The starting design is a 77-residue minibinder with four helices, modelled against the bacterial toxin Doc.

Target sequence: MSPVFLNPADVIQLHADQVEAFGGSRGIRDANLLASAVAQASITFGGTFLHEDLFAMAAAYLFHIAMNHPFVDGNKRTALAAAVVFLDLNGFTLPESSTERLYEATMAVAEGRMGKAALADVLRGLPFTAPSSGG

Starting binder: MKITEKQRRVAVLFGIRWYKKKTGKEVSEEETRRHLDSGNLSSRLLHTYALIGLLNFQIAMEDTGYTSDDLIERLER

Here is the predicted structure of the unmutated complex.
């Protein structure tokens, strides 16, 4: 079925939740870079989604939020939360066993050591629990 | 990655706080720990919030320089 996407307002709320809970400076550094980063997950070419599956879309959220740096602070935390929430909204629940690998992948992306395609492969390889029915 | 008792409690506290913010519902630390420990998916939203808390606690310490005790105190408010 059609994916449930996050919009910029959703990502702004995730960011606010992270800063409120864990500290850091509030604020959007560049609203245009935020809108651009968020738009990447649902981008189409010729009427077809550019990203081939939900995991590639989740990787787009994480990669572009972390790399565009749209917030003053908390970009890594927000990027990670956006990807995880996106997958959960679409029925893929993050398993606790994947936390080490997901953390390492997030840091690698933020430090410029991992690309978006490689991140999508990491996400695709995690043992997410898929829903049994759409309910 | 080594998960300490402090880190696990952070995950639980964040999950409770965010779940209440999103749903208006209260959950206990004990109930939240059971969902996290057992892998029971009957409360997927709570589980997901707790795991985001665990991951972001570690990133937050690296970004802010706060100690784990500083962050736990912040979540307990």
């Amino acid at each position: 079925m059609s994916p449930v996407f996050l919009n910029p307002a959703d990502v702004i709320q995730l960011h606010a939740d992270q800063v409120e809970a864990f500290g850091g400076s509030r604020g959007i550094r560049d609203a245009n870079l935020l809108a651009s980063a968020v738009a990447q997950a649902s981008i189409t070419f010729g009427g077809t989604f550019l990203h081939e599956d939900l995991f590639a879309m989740a990787a787009a959220y994480l990669f572009h939020i972390a790399m565009n740096h749209p917030f003053v602070d908390g970009n890594k935390r927000t990027a990670l939360a956006a990807a995880v929430v996106f997958l959960d909204l679409n029925g893929f629940t993050l398993p606790e066993s994947s936390t080490e690998r997901l953390y390492e992948a997030t840091m690698a992306v933020a430090e410029g050591r991992m690309g978006k395609a490689a991140l999508a492969d990491v996400l695709r390889g995690l043992p997410f629990t898929a829903p049994s029915s759409g309910g | 990655m080594k998960i300490t008792e402090k880190q696990r409690r952070v995950a639980v506290l964040f999950g409770i706080r965010w779940y209440k913010k999103k749903t208006g519902k209260e959950v206990s630390e004990e109930e939240t720990r059971r969902h996290l420990d057992s892998g029971n998916l009957s409360s997927r939203l709570l589980h997901t919030y707790a795991l985001i808390g665990l991951l972001n606690f570690q990133i937050a310490m690296e970004d802010t320089g706060y100690t784990s005790d500083d962050l736990i105190e912040r979540l307990e408010r």

The binder's third helix supplies most of the interface, running from the target's Asp88 and Leu94, past Leu80 and Val84, to Lys76, Arg77 and Tyr103. Its first and fourth helices gather around the target helix that carries Glu20, Ala21 and Phe22. All structures and outcomes here come from computation, not experiment. Each mutant is built on, and compared with, the best design so far, called the baseline.

What's the binding verdict on p.Ile52Phe together with p.Arg74His? Unfavorable: predicted binding is far weaker. In the baseline, the binder's Ile52 rests against target Ala81 and Val84, while its Arg74, on helix 4, hydrogen-bonds to the target backbone at Val19, Glu20 and Ala21. The mutant cannot be placed reliably, so its contacts are unknown. Phenylalanine may be too bulky and histidine too short, but their effects cannot be separated here.

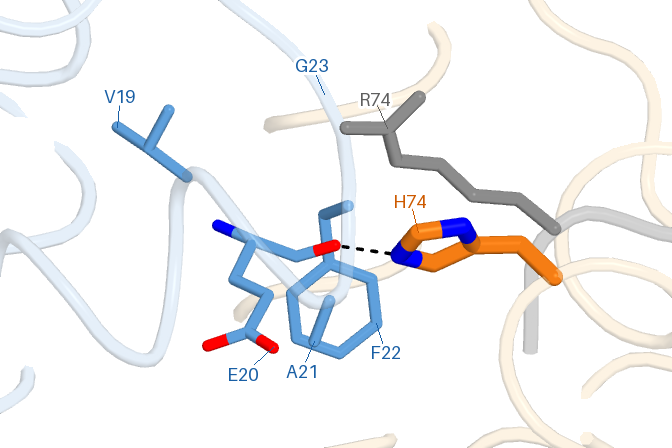
The p.Arg74His site beside target Val19 through Gly23, with the old side chain gray, the new one orange and target residues blue. Here and below, any dashes link polar atoms that lie close in one sampled model; the description keeps to bonds found in a majority of the models.

Is p.Thr48Arg an upgrade over the baseline? Yes, a large predicted upgrade. Thr48, on binder helix 3, hydrogen-bonds to target Asp88. Arginine stays in contact with that aspartate and forms a salt bridge, so pairing opposite charges probably accounts for much of the gain. Elsewhere, binder Trp18 picks up contacts with target Glu20 and Ala21. This mutant becomes the baseline.

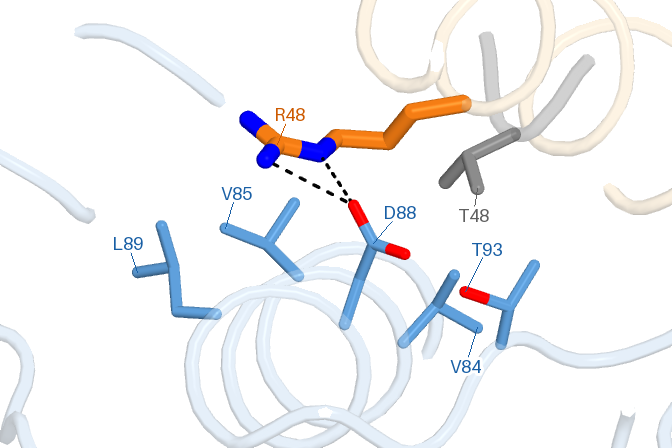
The p.Thr48Arg site with target Val84, Val85, Asp88, Leu89 and Thr93.

With p.Glu62Asn, does the binder become less sticky toward the target? Yes, it is predicted to be less sticky. Glu62, late in binder helix 3, hydrogen-bonds to target Tyr103. The shorter asparagine only grazes Tyr103 and Met107, apparently lacking the reach to keep that bond. Next door, binder Asp63 also loses its salt bridge to target Arg77.

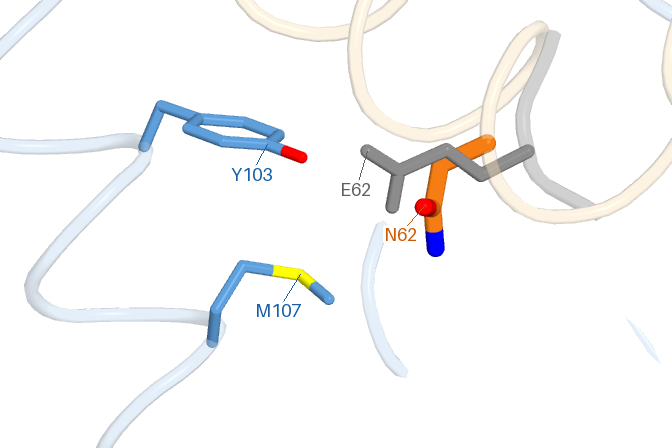
The p.Glu62Asn site beside target Tyr103 and Met107.

Suppose p.Leu75Val were introduced: what would happen to binding? It is expected to weaken sharply. Leu75, on binder helix 4, leans on target Ala21, and valine touches both Ala21 and Phe22, so the local contacts do not explain the drop. Binder Tyr66 does lose touch with target Phe22, and valine's poorer fit in helices may unsettle this corner.

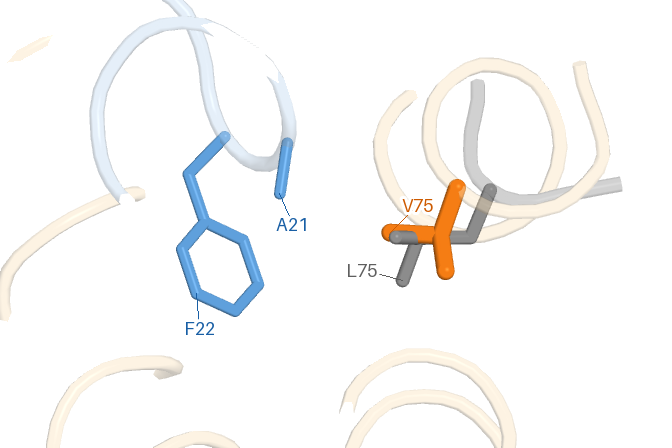
The p.Leu75Val site beside target Ala21 and Phe22.

How does binding shift, if at all, with p.Arg74Ile? It shifts far downward in the prediction. The binder's Arg74 donates hydrogen bonds to the backbone of target Val19, Glu20 and Ala21, at a helix end where carbonyl oxygens are typically left exposed. Isoleucine's side chain has no donor to offer and merely brushes Ala21. Losing this cap on the target helix is the likely cost.

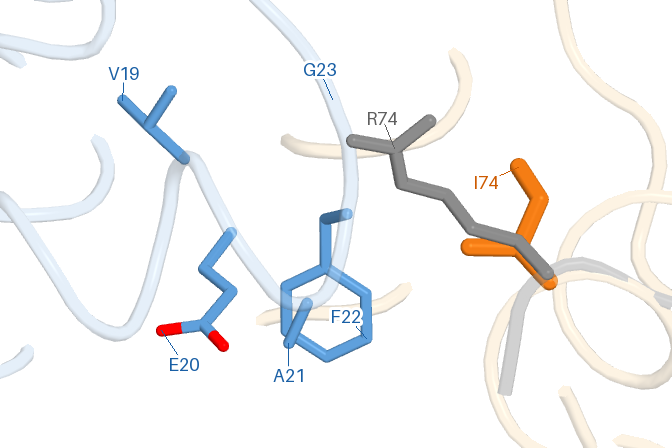
The p.Arg74Ile site with target Val19 through Gly23.

What's the verdict on p.Leu54Asn combined with p.Leu55Asp? Unfavorable, with much weaker computed binding. Both leucines lie midway along binder helix 3, Leu54 against target Glu96 and Thr99, and Leu55 against target Leu80, Thr99 and Leu102. In the mutant, Asn54 keeps the Glu96 contact and hydrogen-bonds to Thr99, while Asp55 retains only Leu80. Pushing a charge into this greasy patch is a plausible penalty, though neither mutation is tested alone.

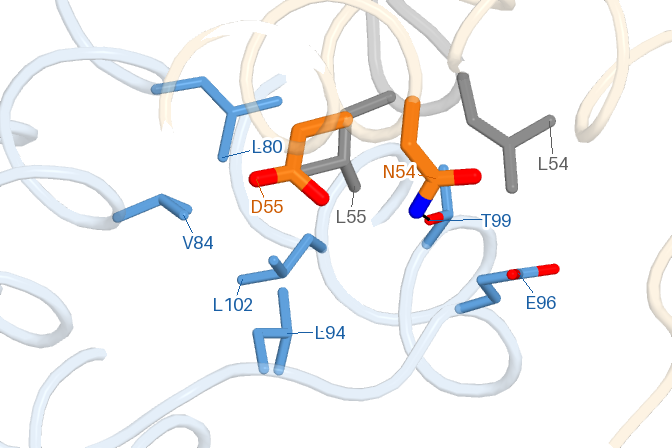
The p.Leu54Asn and p.Leu55Asp sites among target Leu80, Val84, Leu94, Glu96, Thr99 and Leu102.

Is p.Arg44Gln plus p.Leu75Val an upgrade? No, it is a steep predicted downgrade. Arg44, on binder helix 3, makes a salt bridge with target Asp88 and a hydrogen bond with Thr93. Glutamine hydrogen-bonds to both but gives up the charge pairing. Binder Val75 again touches target Ala21 and Phe22. Since that mutation does great harm by itself, the glutamine's effect remains unclear.

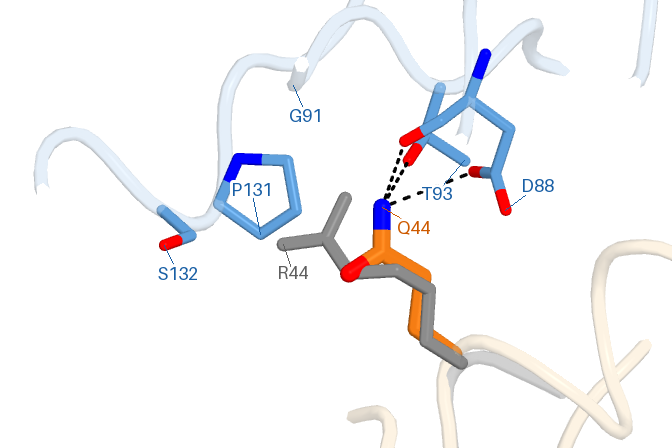
The p.Arg44Gln site near target Asp88, Gly91 and Thr93.

Does p.Ile59Met make the binder less sticky? Yes, much less, as modelled. Ile59, on binder helix 3, nestles against target Lys76, Arg77 and Tyr103. Methionine keeps these and adds Leu80, Thr106 and Met107, so its contacts offer no explanation. A flexible side chain may cost more to hold still, and a distant salt bridge between binder Arg17 and target Glu20 disappears. Touching more of the target is no guarantee of a better design.

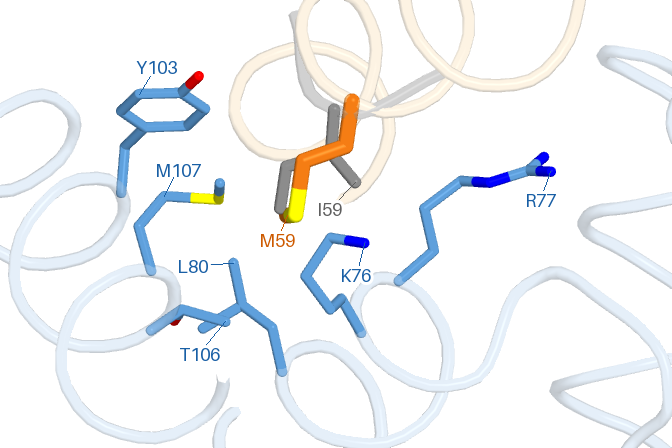
The p.Ile59Met site among target Lys76, Arg77, Leu80, Tyr103, Thr106 and Met107.

Suppose p.Arg48Val and p.Leu51Ala were introduced together: what would happen? Predicted binding would fall a long way. At binder position 48, valine touches target Val84 and Asp88 but cannot form arginine's salt bridge. One turn along helix 3, Leu51 sits against target Leu94, which alanine scarcely reaches. The mutant thus sheds both a charge pair and a hydrophobic contact, and either or both could matter.

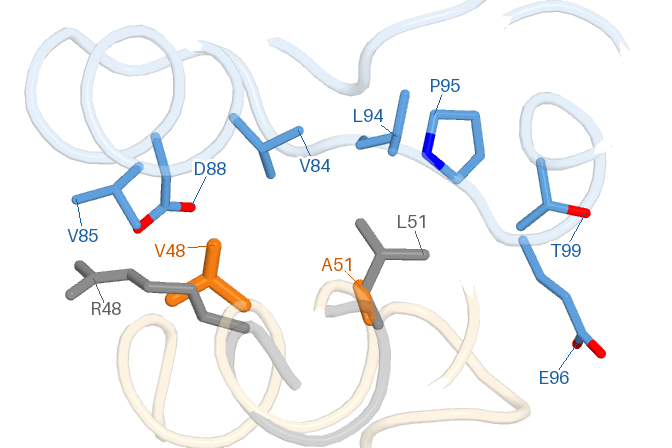
The p.Arg48Val and p.Leu51Ala sites near target Val84, Asp88, Leu94 and Glu96.

How does binding shift with p.Arg48Ile? The computed shift is downward. Isoleucine lies against target Val84 and Asp88, but the salt bridge is gone, and nonpolar contact does not seem to make up for it. Together with the threonine and valine results, this suggests that binder position 48 benefits from a long, positive side chain facing Asp88.

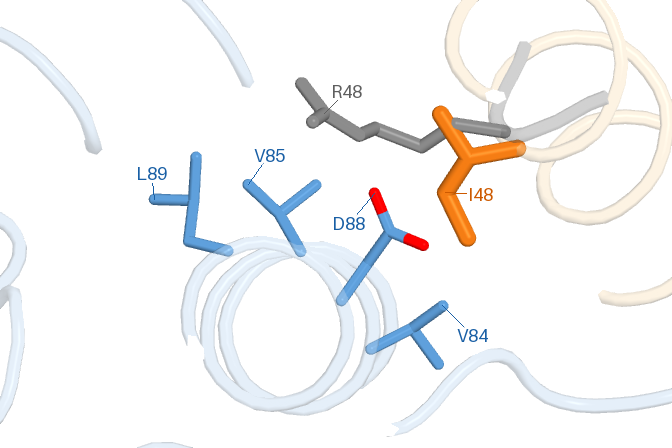
The p.Arg48Ile site with target Val84, Val85, Asp88 and Leu89.

What's the binding verdict on p.Ile3Val with p.Leu71Arg? Strongly unfavorable, according to the prediction. Ile3, in the binder's opening loop, hardly meets target Thr99, whereas Leu71, on binder helix 4, rests on target Phe22. No dependable arrangement of the complex emerges for the mutant. Replacing a leucine in the hydrophobic cluster around Phe22 with a charged residue looks the likelier culprit, but the pair does not establish that.

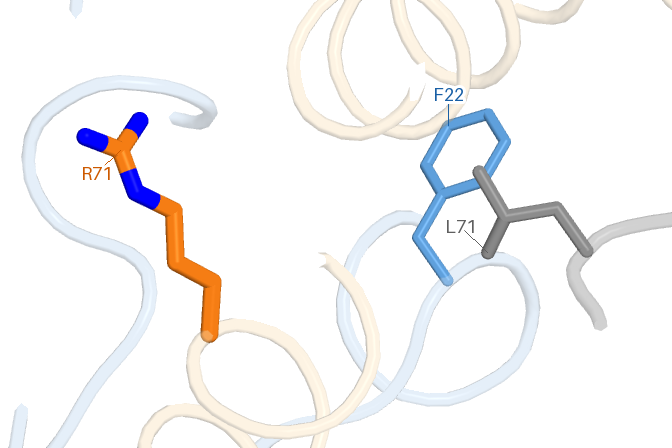
The p.Leu71Arg site beside target Phe22, with the mutant laid onto the earlier design's pose.

Is p.Asp37Ala an upgrade over the baseline? Yes, it is a predicted upgrade. Asp37, on binder helix 2, holds a negative charge close to target Glu96, which is also negative. Alanine makes almost no contact there, so the benefit probably comes from removing repulsion with a residue that suits a helix. The binder's Asn40 and Ile52 also gain contacts with target Thr129 and Ala81, respectively. The mutation joins p.Thr48Arg in the baseline.

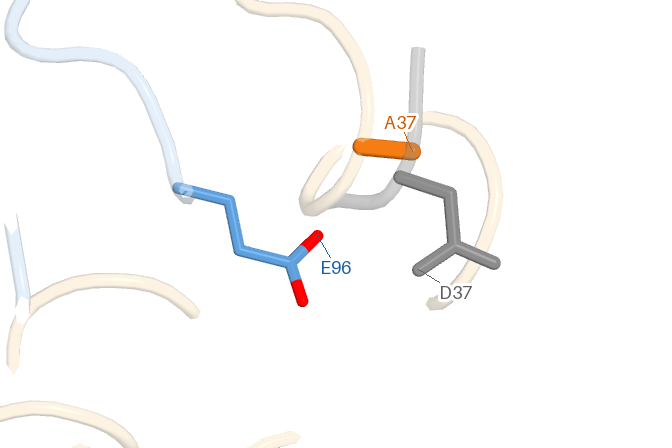
The p.Asp37Ala site beside target Glu96.

With p.Leu36Phe, does the binder become less sticky? Yes, it is computed to be far less sticky. Leu36, also on binder helix 2, presses against target Glu96, while the larger phenylalanine only skims it. The contacts just gained by binder Asn40 and Ile52 vanish, as does one between binder His47 and target Thr93. The rigid ring may fit poorly and nudge neighboring parts of the binder out of place.

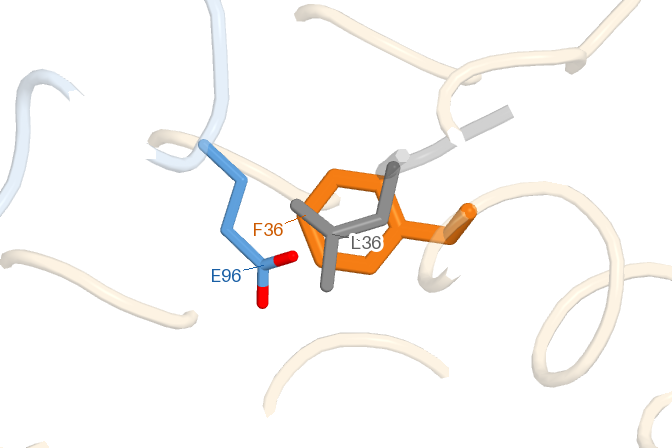
The p.Leu36Phe site beside target Glu96.

Suppose the binder took on p.Met1Asn and p.Asn56Thr: what would happen to binding? It is expected to improve. At the binder's tip, Met1 has no lasting target contact, and asparagine only brushes target Glu100. On binder helix 3, Thr56 preserves Asn56's hydrogen bond to target Gln18 and its packing against Gln18 and Arg77, but drops a bond to the Arg77 backbone. Nearby, binder Leu55, Phe57 and Ile59 gain contacts with target Val84, Phe22 and Thr106, respectively. The helix may be seating more snugly, though neither mutation can be credited alone. Both enter the baseline.

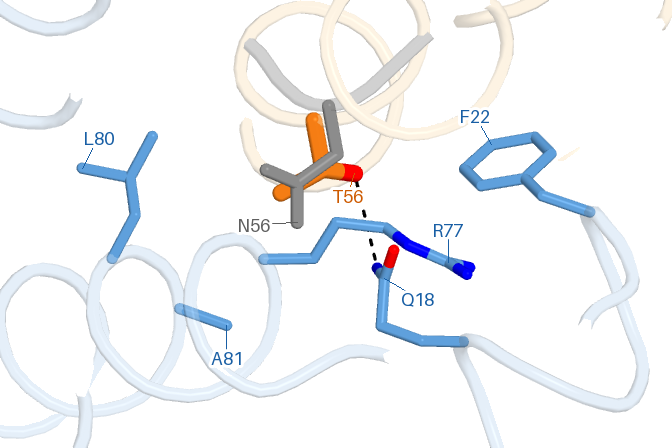
The p.Asn56Thr site among target Gln18, Phe22, Arg77, Leu80 and Ala81.

How does binding shift, if at all, with p.Arg74Trp? Modelled binding shifts downward. Tryptophan lies against target Ala21 and keeps a hydrogen bond to the Glu20 backbone, but loses arginine's bonds to Val19 and Ala21. Its ring NH seems only a partial substitute for arginine's fan of donors, a reading consistent with the histidine and isoleucine mutants at this binder position.

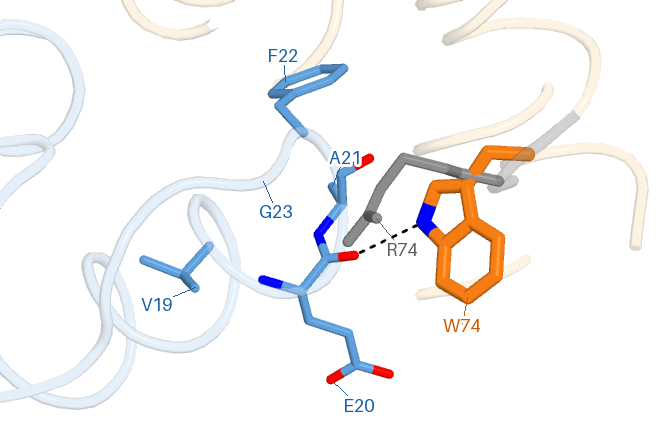
The p.Arg74Trp site with target Val19 through Gly23.

What's the verdict on p.Ile3Thr? Indifferent: no real change in predicted binding. The binder's Ile3 has only a glancing contact with target Thr99, and threonine makes no consistent contact at all. There appears to be little to lose at this loop position, and the baseline keeps its isoleucine.

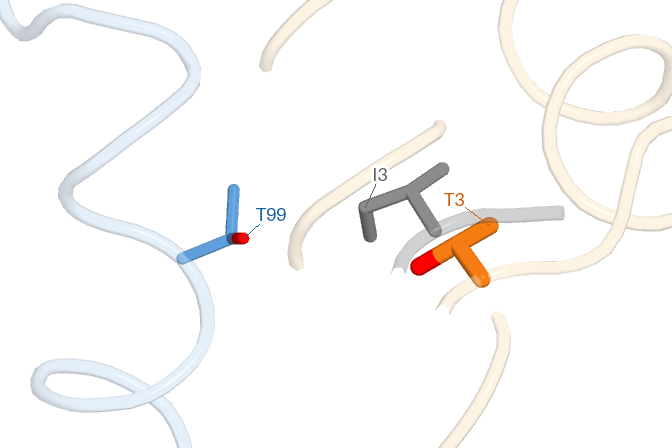
The p.Ile3Thr site near target Thr99.

Is p.Ala37Pro an upgrade? No, it is a predicted downgrade. Like alanine, proline is uncharged and scarcely meets target Glu96, but it lacks the backbone NH used in helical hydrogen bonding and may distort binder helix 2. Farther off, binder His47 loses its contact with target Thr93 and its hydrogen bond to the Leu94 backbone. Avoiding the negative charge seems to be only part of what this position needs.

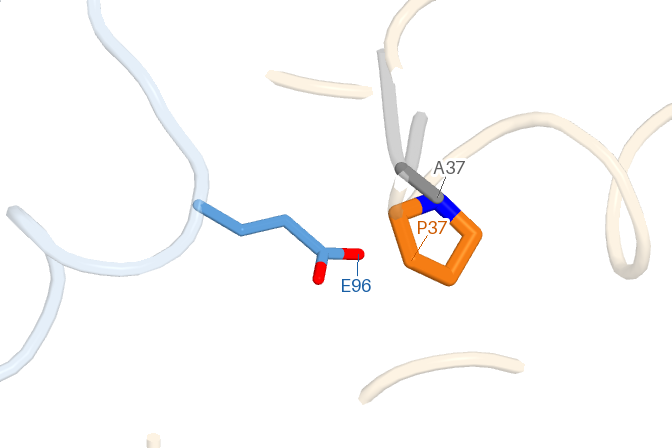
The p.Ala37Pro site beside target Glu96.

The best design of the series carries p.Met1Asn, p.Asp37Ala, p.Thr48Arg and p.Asn56Thr. Its predicted binding ranks far above the starting design's, and its interface is modelled with confidence.

Final binder: NKITEKQRRVAVLFGIRWYKKKTGKEVSEEETRRHLASGNLSSRLLHRYALIGLLTFQIAMEDTGYTSDDLIERLER

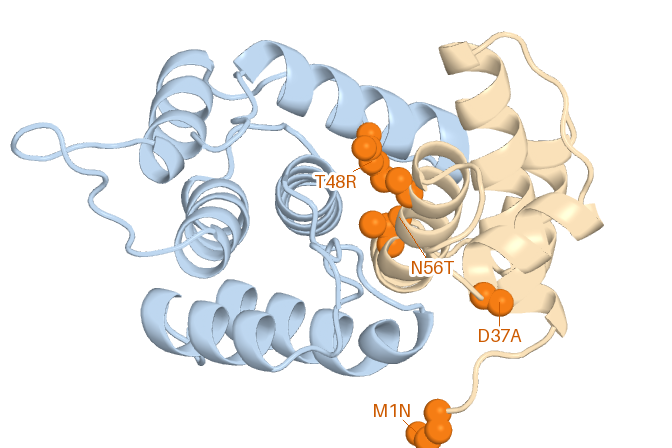
The whole final complex, with the target pale blue, the binder pale orange and the side chains that differ from the start shown as orange spheres.

Against Doc, the predictions favor a long binder helix with a largely hydrophobic middle and charged ends. At one end, binder Arg48 and Arg44 pair with target Asp88, with the clearer evidence for Arg48. In the middle, binder Leu51, Leu54, Leu55 and Ile59 supply nonpolar packing, and a small polar residue at 56 meets target Gln18. At the other end, binder Glu62 reaches target Tyr103, and binder Asp63 pairs with target Lys76 and Arg77. On binder helix 4, the predictions favor arginine at 74 to cap the target helix, with leucines at 71 and 75 against target Phe22 and Ala21.

On binder helix 2, facing target Glu96, they favor leucine at 36 and a small, neutral, helix-friendly residue at 37. The changes they argue against are aspartate or proline at 37, phenylalanine at 36, methionine at 59, asparagine at 62, valine at 75 and loss of the arginine at 48 or 74. Less certainly, since the evidence comes from paired mutations, they also disfavor charged side chains in place of the binder's Leu55 and Leu71.